# Tuning an antibody against a FeoA-like domain

The surface this antibody was modelled to cover joined a stretch of helix, a short strand and the loops beside them. It offered a mixture of charged side chains, greasy ones and exposed backbone. The target was a bacterial ferrous iron transporter FeoA-like domain-containing protein, and the binder was an Fv, a pair of heavy and light variable domains.

Target sequence: MADESDTESRFQALPGRPISGPTATLASTRIGRGGRVHDVRGEDAISLRLLEMGLTPGVPVRVVAQAPLGDPLEVEVRGYRLSIRRAEAARVAVDPD

Starting antibody: VH: QVQLQESGPGLVKPSETLSLTCTVSGFSVSDYTWHWVRQAPGKGLEWLGVINFLDQTIYNTPFTSRLTISVDTSKNQFSLKLSSVTAADTAVYYCARMRQLYLDHWGQGTLVTVSS VL: EIVLTQSPDFQSVTPKEKVTITCRASQSVENILHWYQQKPDQSPKLLIKHVSYLESGIPSRFSGSGSGTDFTLTINSLEAEDAATYYCQQLDNAPHTFGQGTKLEIK

In silico complex, binder last:
């Protein structure tokens, strides 16, 4: 839904919007940094669980720590801390602060 | 049919630990986020805390030192322990399921009286 | 902590009347604001979710509106069975607080 258009080429000279979306995810966010959730990608049970935990569009989120081997991440959202595996965090697109 | 049923002792002595269990039917306890809410007689609803499907908990500020919420996936249950109780902890205790940041199913509630 | 203040605390109402209950948040809760109905000696029941969406099975005489900090629950033509206490709740931020409740009685 939403969006797009097509390619190449013949795309040329399309004035107006570039095809875009945030490339940053919660998994690519450095410790101490954060932003607002843009969306949660995927339509499977993992993505629904992330939304049910409160990782919904617009919510402020920040990465506060990670385990010694780099996984899982500890994030702060909605007044609490969650431990999220990097594979799960990669589904969460973030608009960086 | 989703059903939640609180169980535990109805009478607890002061200074002891109040312990309740919520048995979940119709869904796996590991798939949702679960809340405890209480209501002192004649008073309003008081949120106690929550446990999510990753076993991470948040407790309401007055209870952070006394409250423990946990999950037993093998019994499809989650539970509440509240230590060092006083008469102020007399209340009906409800368990509830969260969906999309609202509480859509509640147990019937169980009255716990704290008295000598 | 986000405080939710309901008004009024209590109202005695006549059947068929329109009833309005307000909930004001001490800071924005966006649209993460819900209403519950609790009849005497019963557990709370979800009535309206996300400000304005009726839960399945709730009569259309109930409606909700508002955003940010100011929210309203409306019962357009009160029925005797609507005698209950009504609570708003926010889950925008922990702790997930409730309003103090509004009790409706039928005259």
């Amino acid at each position: 839904m939403a969006d797009e258009s097509d390619t190449e080429s013949r795309f040329q000279a399309l004035p107006g919007r570039p095809i875009s979306g945030p490339t940053a995810t919660l998994a690519s966010t450095r410790i101490g940094r954060g932003g607002r959730v843009h969306d949660v990608r995927g339509e499977d049970a993992i993505s629904l669980r992330l939304l049910e935990m409160g990782l919904t569009p617009g919510v402020p989120v920040r990465v506060v720590a990670q385990a010694p081997l780099g996984d899982p991440l500890e994030v702060e959202v909605r007044g609490y801390r969650l431990s999220i595996r990097r594979a799960e965090a990669a589904r969460v697109a973030v608009d960086p602060d | 049919q989703v059903q939640l049923q609180e169980s535990g002792p109805g009478l607890v002595k002061p200074s002891e630990t109040l312990s309740l269990t919520c048995t979940v039917s119709g869904f796996s306890v590991s798939d949702y986020t679960w809340h405890w809410v209480r209501q002192a007689p004649g008073k309003g609803l008081e949120w106690l805390g929550v446990i999510n499907f990753l076993d991470q908990t948040i407790y309401n500020t007055p209870f952070t030192s006394r409250l423990t919420i946990s999950v037993d996936t093998s019994k499809n249950q989650f539970s509440l322990k509240l230590s060092s109780v006083t008469a102020a902890d007399t209340a009906v205790y409800y368990c509830a399921r969260m969906r999309q940041l609202y509480l859509d199913h509640w147990g019937q509630g169980t009255l716990v009286t704290v008295s000598s | 902590e986000i405080v939710l203040t309901q008004s009024p605390d209590f109202q005695s109402v006549t059947p068929k009347e329109k009833v309005t209950i307000t909930c004001r948040a001490s800071q924005s809760v966006e649209n993460i604001l819900h209403w519950y109905q609790q009849k005497p000696d019963q557990s709370p029941k979800l009535l309206i979710k996300h400000v304005s969406y009726l839960e399945s099975g709730i009569p259309s005489r109930f409606s909700g509106s508002g955003s940010g900090t100011d929210f309203t629950l409306t019962i357009n033509s009160l029925e005797a069975e609507d005698a209950a206490t009504y609570y708003c709740q926010q889950l925008d931020n922990a702790p997930h607080t409730f309003g103090q409740g509004t009790k409706l009685e039928i005259k």

All structures and binding effects here were predicted by computer, not measured in a laboratory. Each step mutated the best design so far, called the template. Antibody residues are marked heavy or light and numbered sequentially along each chain.

## CDR-H2 and CDR-L3 around the target's Tyr80

Step 1 was heavy Ile58→His, in CDR-H2. The starting antibody had no reliable pose on the target, so the isoleucine's contacts were unknown. The variant showed a large gain in predicted affinity. The complex now settled into a defined arrangement, with the histidine against the target's Tyr80, probably because a flat ring suited the tyrosine better than a branched chain did. This became the template.

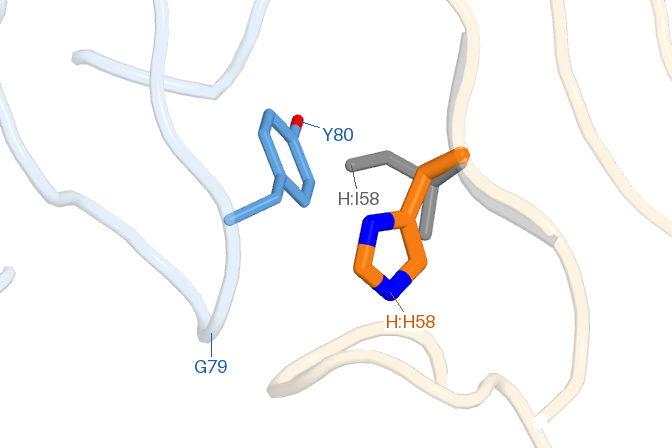
Heavy Ile58→His beside target Gly79 and Tyr80, with the old binder laid onto the new pose, the old side chain gray, the new one orange and target residues blue. Throughout, dashed lines are the polar contacts of just the one model drawn; the discussion ignores those that don't recur across predictions.

Step 2 tried light Asn93→Glu in CDR-L3, where the asparagine lay against the target's Arg78 and hydrogen-bonded to the backbone of its Gly79. Predicted binding got worse. Glutamate still touched Arg78, and heavy Gln100 reached the target's Phe11, but the hydrogen bond was gone and no salt bridge replaced it. An amide can donate a hydrogen bond where a carboxylate cannot, which may have mattered more than the nearby positive charge.

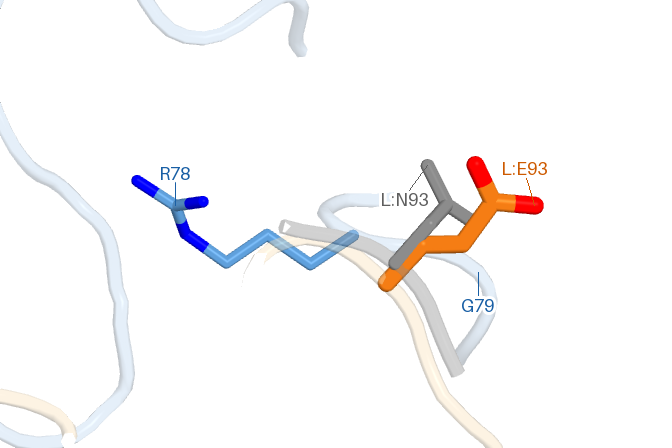
Light Asn93→Glu with target Arg78 and Gly79.

## Across the heavy and light loops

Step 3 combined heavy Trp34→Leu + Met98→Asp. The tryptophan, in CDR-H1, had no lasting contact with the target, while the methionine, in CDR-H3, grazed its Glu52. With both in the binder, expected affinity fell sharply, and no dependable pose remained. Losing a bulky ring may have unsettled the loops, or aspartate may have repelled Glu52, but the pairing left the cause unresolved.

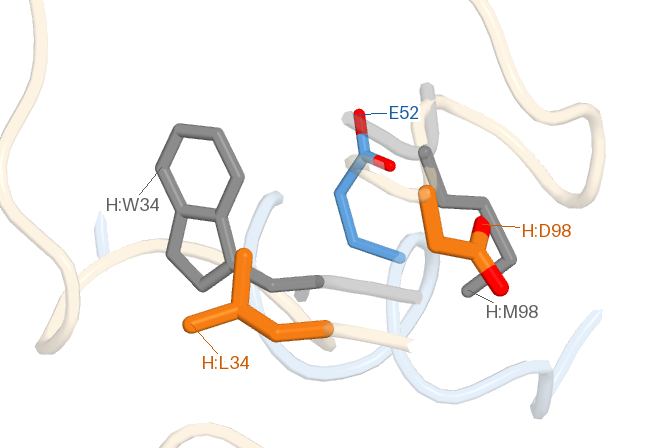
Heavy Trp34→Leu + Met98→Asp with target Glu52.

Step 4, heavy His58→Leu, replaced the ring resting on the target's Tyr80. Introduced into the template, it produced a large loss in modelled binding. As with isoleucine at the start, the antibody could not be placed with confidence, suggesting that greasy bulk alone was not enough here.

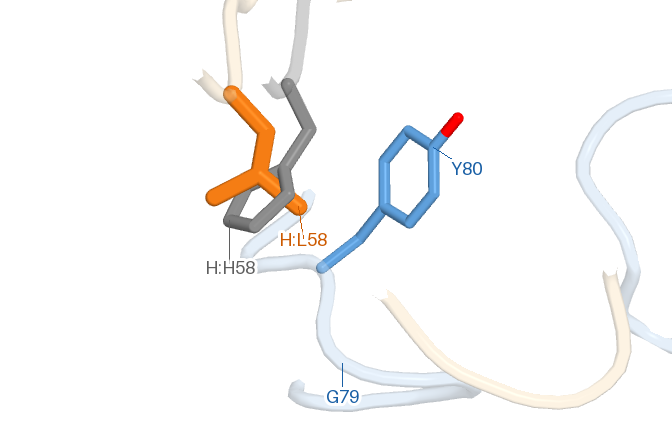
Heavy His58→Leu with target Gly79 and Tyr80.

Step 5 paired light Ile32→Leu + Tyr53→Thr. The CDR-L1 isoleucine brushed the target's Arg78, and the CDR-L2 tyrosine made no consistent contact. Following these mutations, the antibody was predicted to bind more strongly, and both joined the template. Leucine still only brushed Arg78, and threonine found no regular partner. The contacts did not explain the gain, and neither mutation could be credited alone.

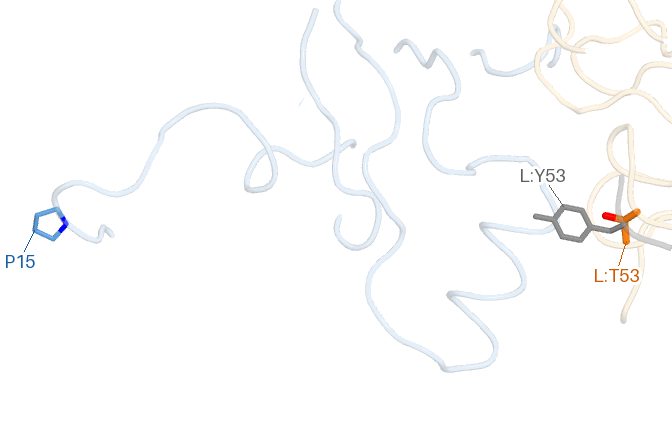
Light Tyr53→Thr with target Pro15.

Step 6 looked at heavy His58→Gln, again exchanging the histidine that lay on the target's Tyr80. The prediction was greatly reduced binding. Glutamine still reached Tyr80, and heavy Gln56 added packing against the target's Ser83, so the tyrosine had not simply been abandoned. Glutamine shares some of histidine's polarity, which pointed to the ring itself as the likely asset.

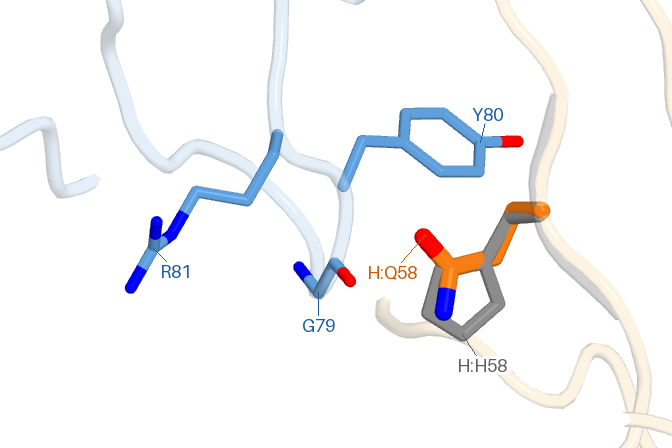
Heavy His58→Gln with target Gly79, Tyr80 and Arg81, the old binder overlaid on the new pose.

## The heavy chain at the helix

Step 7 was heavy Phe53→Tyr, at a CDR-H2 ring that leaned on the target's Arg49 and Met53. The variant showed a loss in computed affinity. Tyrosine kept both contacts and added the target's Glu52, while heavy Gln56 packed against Ser83 on the strand. One possible reason was that the hydroxyl gave up water without earning a hydrogen bond to the target.

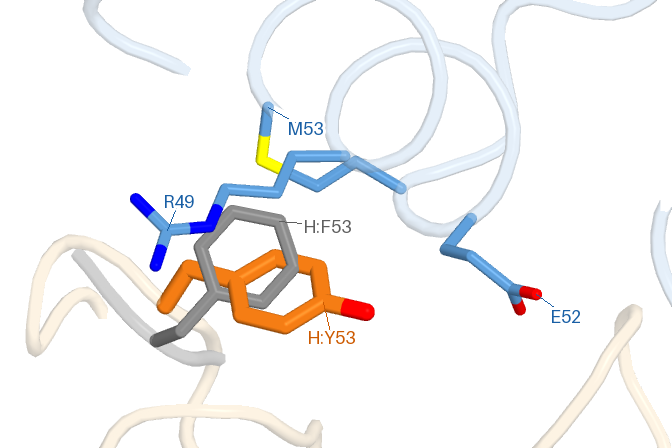
Heavy Phe53→Tyr with target Arg49, Glu52 and Met53, the old binder overlaid on the new pose.

Step 8 tried heavy Arg99→Pro in CDR-H3, where the arginine only skimmed the target's Glu52. Predicted binding got much worse. Proline skimmed Glu52 too, but neighbouring heavy Gln100 lost its backbone hydrogen bond to that residue. The target's Tyr80 also lost its packing with heavy Val50 and its hydrogen bond with light His96. New packing by heavy Gln56 and light Ala94 did not compensate. Proline restricts the backbone, and it probably bent the loop away from a useful shape.

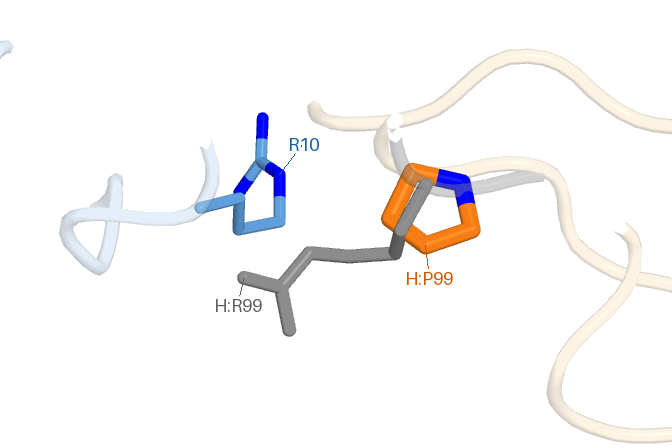
Heavy Arg99→Pro with target Arg10, the old binder overlaid on the new pose.

## The strand edge and the Arg78 loop

Step 9 made heavy Gln56→Tyr in CDR-H2. The glutamine sat against the target's Leu82 and hydrogen-bonded to the backbone of its Ser83. With tyrosine in the binder, expected affinity fell steeply, and the pose became uncertain. A slim, flexible amide could plausibly reach the strand's backbone where a broad ring could not fit.

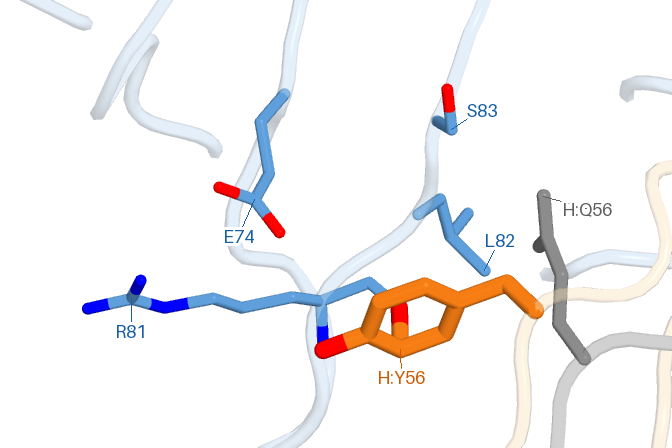
Heavy Gln56→Tyr with target Glu74, Arg81, Leu82 and Ser83.

Step 10, light Leu91→Ile, altered a CDR-L3 residue in marginal contact with the target's Arg78. In the template, it produced a loss in modelled binding. Isoleucine's contact was just as marginal, and heavy Gln56 gained packing on the target's Ser83. Nothing in these contacts accounted for the decline.

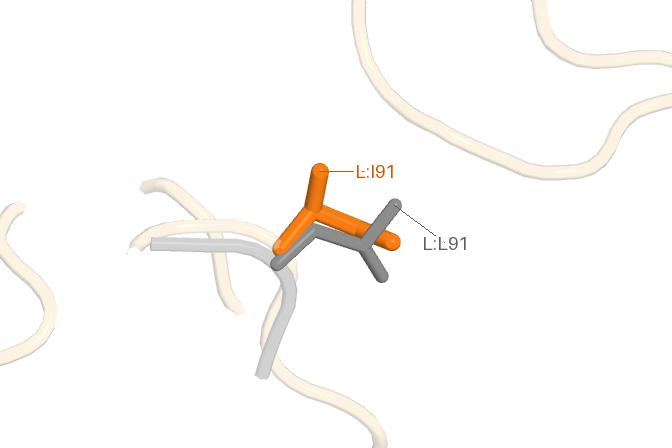
Light Leu91→Ile, with no target residue near enough to draw.

## Around the end of the helix

Step 11 was heavy Leu101→Ile, at a CDR-H3 leucine that spanned the target's Gly54 and Arg78. Afterwards, the antibody was predicted to bind far more weakly. Isoleucine lost Arg78 and made only glancing contact with the target's Leu51, Glu52 and Gly54, although light Ala94 picked up its Gly79. The two side chains have the same atoms, so branching closer to the backbone probably spoiled the fit.

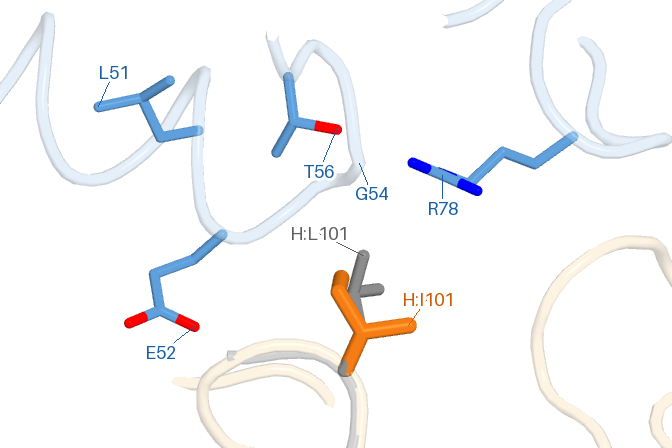
Heavy Leu101→Ile with target Leu51, Glu52, Gly54, Thr56 and Arg78.

Step 12 looked at heavy Phe53→Asp, replacing the ring that covered the target's Arg49 and Met53. The prediction was severely reduced binding, and no trustworthy pose emerged. Aspartate offered Arg49 an opposite charge, but it had little surface for Met53 and could have repelled the target's Glu52. Together with the tyrosine result, this suggested a preference for a nonpolar ring.

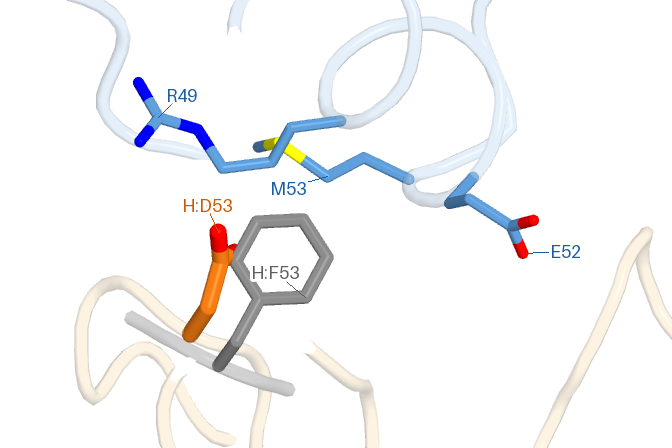
Heavy Phe53→Asp with target Arg49, Glu52 and Met53.

## Both sides of the target's Tyr80

Step 13 combined heavy His58→Tyr + light Asn93→Ser. The histidine rested on the target's Tyr80, and the asparagine touched its Arg78 and bonded to its Gly79 backbone. The variant showed a loss in computed affinity. In a shifted pose, the new tyrosine packed against the target's Tyr80 and Arg81 and hydrogen-bonded to the Arg81 backbone. Serine kept Arg78 but, like glutamate earlier, lacked the Gly79 bond. That loss or the shift may have outweighed the added contacts, though neither mutation was tested alone.

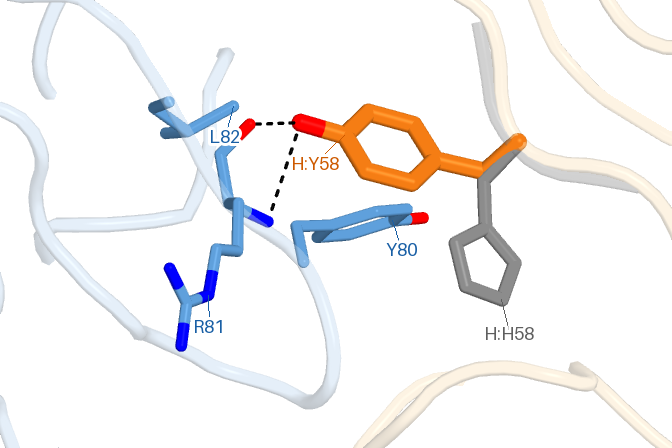
Heavy His58→Tyr with target Tyr80, Arg81 and Leu82, the old binder overlaid on the new pose.

Step 14 tried heavy Asn52→Leu in CDR-H2, where the asparagine scarcely reached the target's Met53 and Leu82. Predicted binding got better, and the mutation entered the template. Leucine nestled against the target's Met53 and Tyr80, while light Ala94 gained packing on its Gly79. A hydrophobic side chain likely suited this greasy spot between helix and strand better than a polar amide.

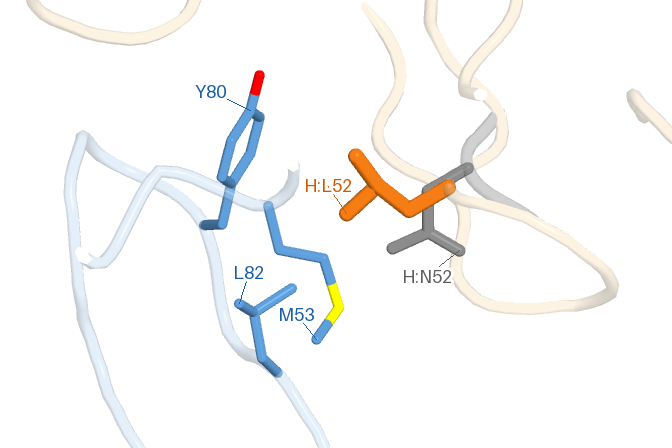
Heavy Asn52→Leu with target Met53, Tyr80 and Leu82.

## CDR-H3 and CDR-L3 around the target's Arg78

Step 15 paired heavy Leu101→Ile + light His96→Leu. The heavy leucine lay across the target's Gly54 and Arg78, and the light histidine both touched and hydrogen-bonded to its Tyr80. With the pair in the binder, expected affinity fell a long way. The pose moved, isoleucine held only Arg78, and the new light leucine had no stable contact. Heavy Arg99 formed a salt bridge with the target's Glu52, which heavy Phe53 no longer packed against. The isoleucine had already been costly alone, so any further price for losing the histidine remained unclear.

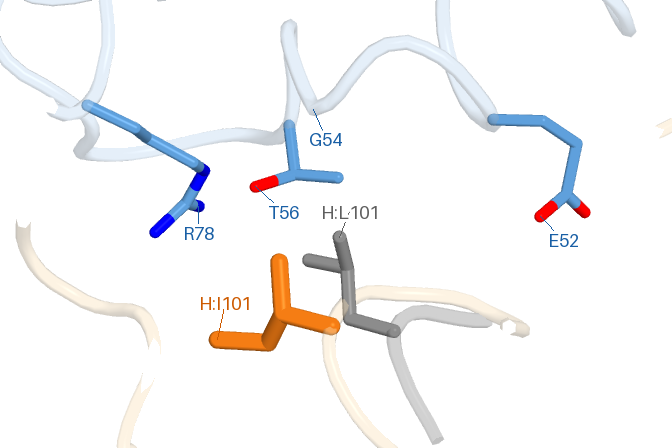
Heavy Leu101→Ile with target Glu52, Gly54, Thr56 and Arg78.

Step 16, light Asp92→Asn, changed a residue that held the target's Arg78 through a salt bridge and a hydrogen bond from its own backbone. Introduced into the template, it produced essentially no net change in modelled binding, and it was not kept. Asparagine retained the backbone bond and replaced the salt bridge with a hydrogen bond, while light Ala94 lost its packing on the target's Gly79. A neutral polar partner apparently served Arg78 about as well as a charged one.

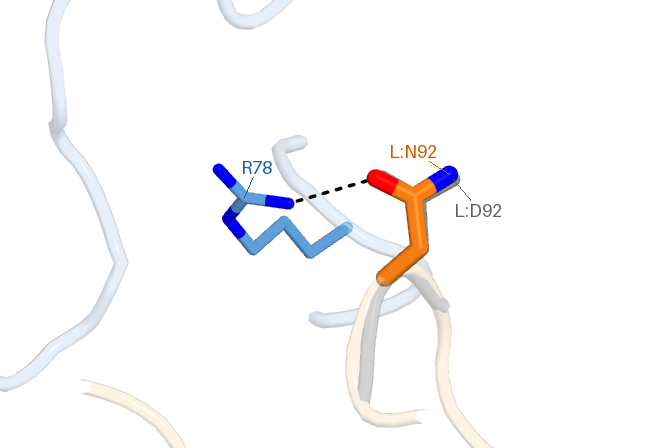
Light Asp92→Asn with target Arg78, the old binder overlaid on the new pose.

## The whole interface

The best design was the template from step 14, carrying heavy Asn52→Leu + Ile58→His and light Ile32→Leu + Tyr53→Thr. It was predicted to bind far better than the start, with a confidently modelled interface.

Final antibody: VH: QVQLQESGPGLVKPSETLSLTCTVSGFSVSDYTWHWVRQAPGKGLEWLGVILFLDQTHYNTPFTSRLTISVDTSKNQFSLKLSSVTAADTAVYYCARMRQLYLDHWGQGTLVTVSS VL: EIVLTQSPDFQSVTPKEKVTITCRASQSVENLLHWYQQKPDQSPKLLIKHVSTLESGIPSRFSGSGSGTDFTLTINSLEAEDAATYYCQQLDNAPHTFGQGTKLEIK

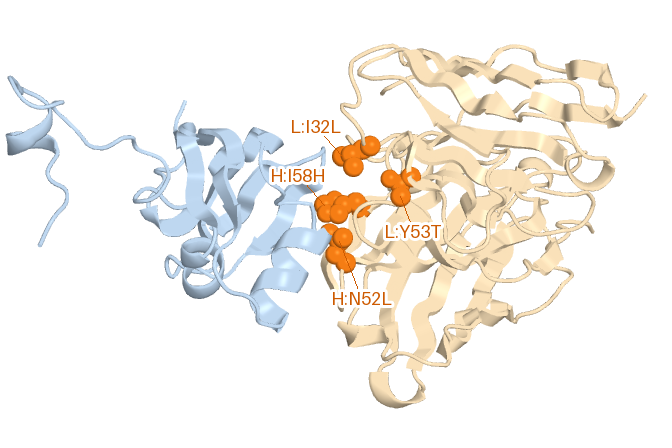
The whole final complex, with the target pale blue, the antibody pale orange and side chains that differ from the start as orange spheres.

The predictions favored a binder that surrounded the target's Tyr80, using heavy Val50, Leu52 and His58 together with light Ala94 and His96. At heavy 58, histidine far outdid isoleucine, leucine and glutamine, probably thanks to its ring. Toward the target's Met53, nonpolar side chains fared best: leucine at heavy 52 and phenylalanine at heavy 53.

They also favored amides that reached the target's backbone, with heavy Gln56 bonding to Ser83 and light Asn93 to Gly79. The target's Arg78 was best served by leucine at heavy 101 and a hydrogen-bonding partner, charged or neutral, at light 92. In CDR-H3, the backbone of heavy Gln100 held the target's Glu52.

The predicted liabilities were proline at heavy 99, isoleucine at heavy 101 or light 91, a hydroxyl or negative charge at heavy 53, a bulky ring at heavy 56, glutamate at light 93, and the heavy Trp34→Leu + Met98→Asp pair. On this surface, the predictions rewarded close-fitting shapes and backbone hydrogen bonds more than acidic residues added near the target's arginines.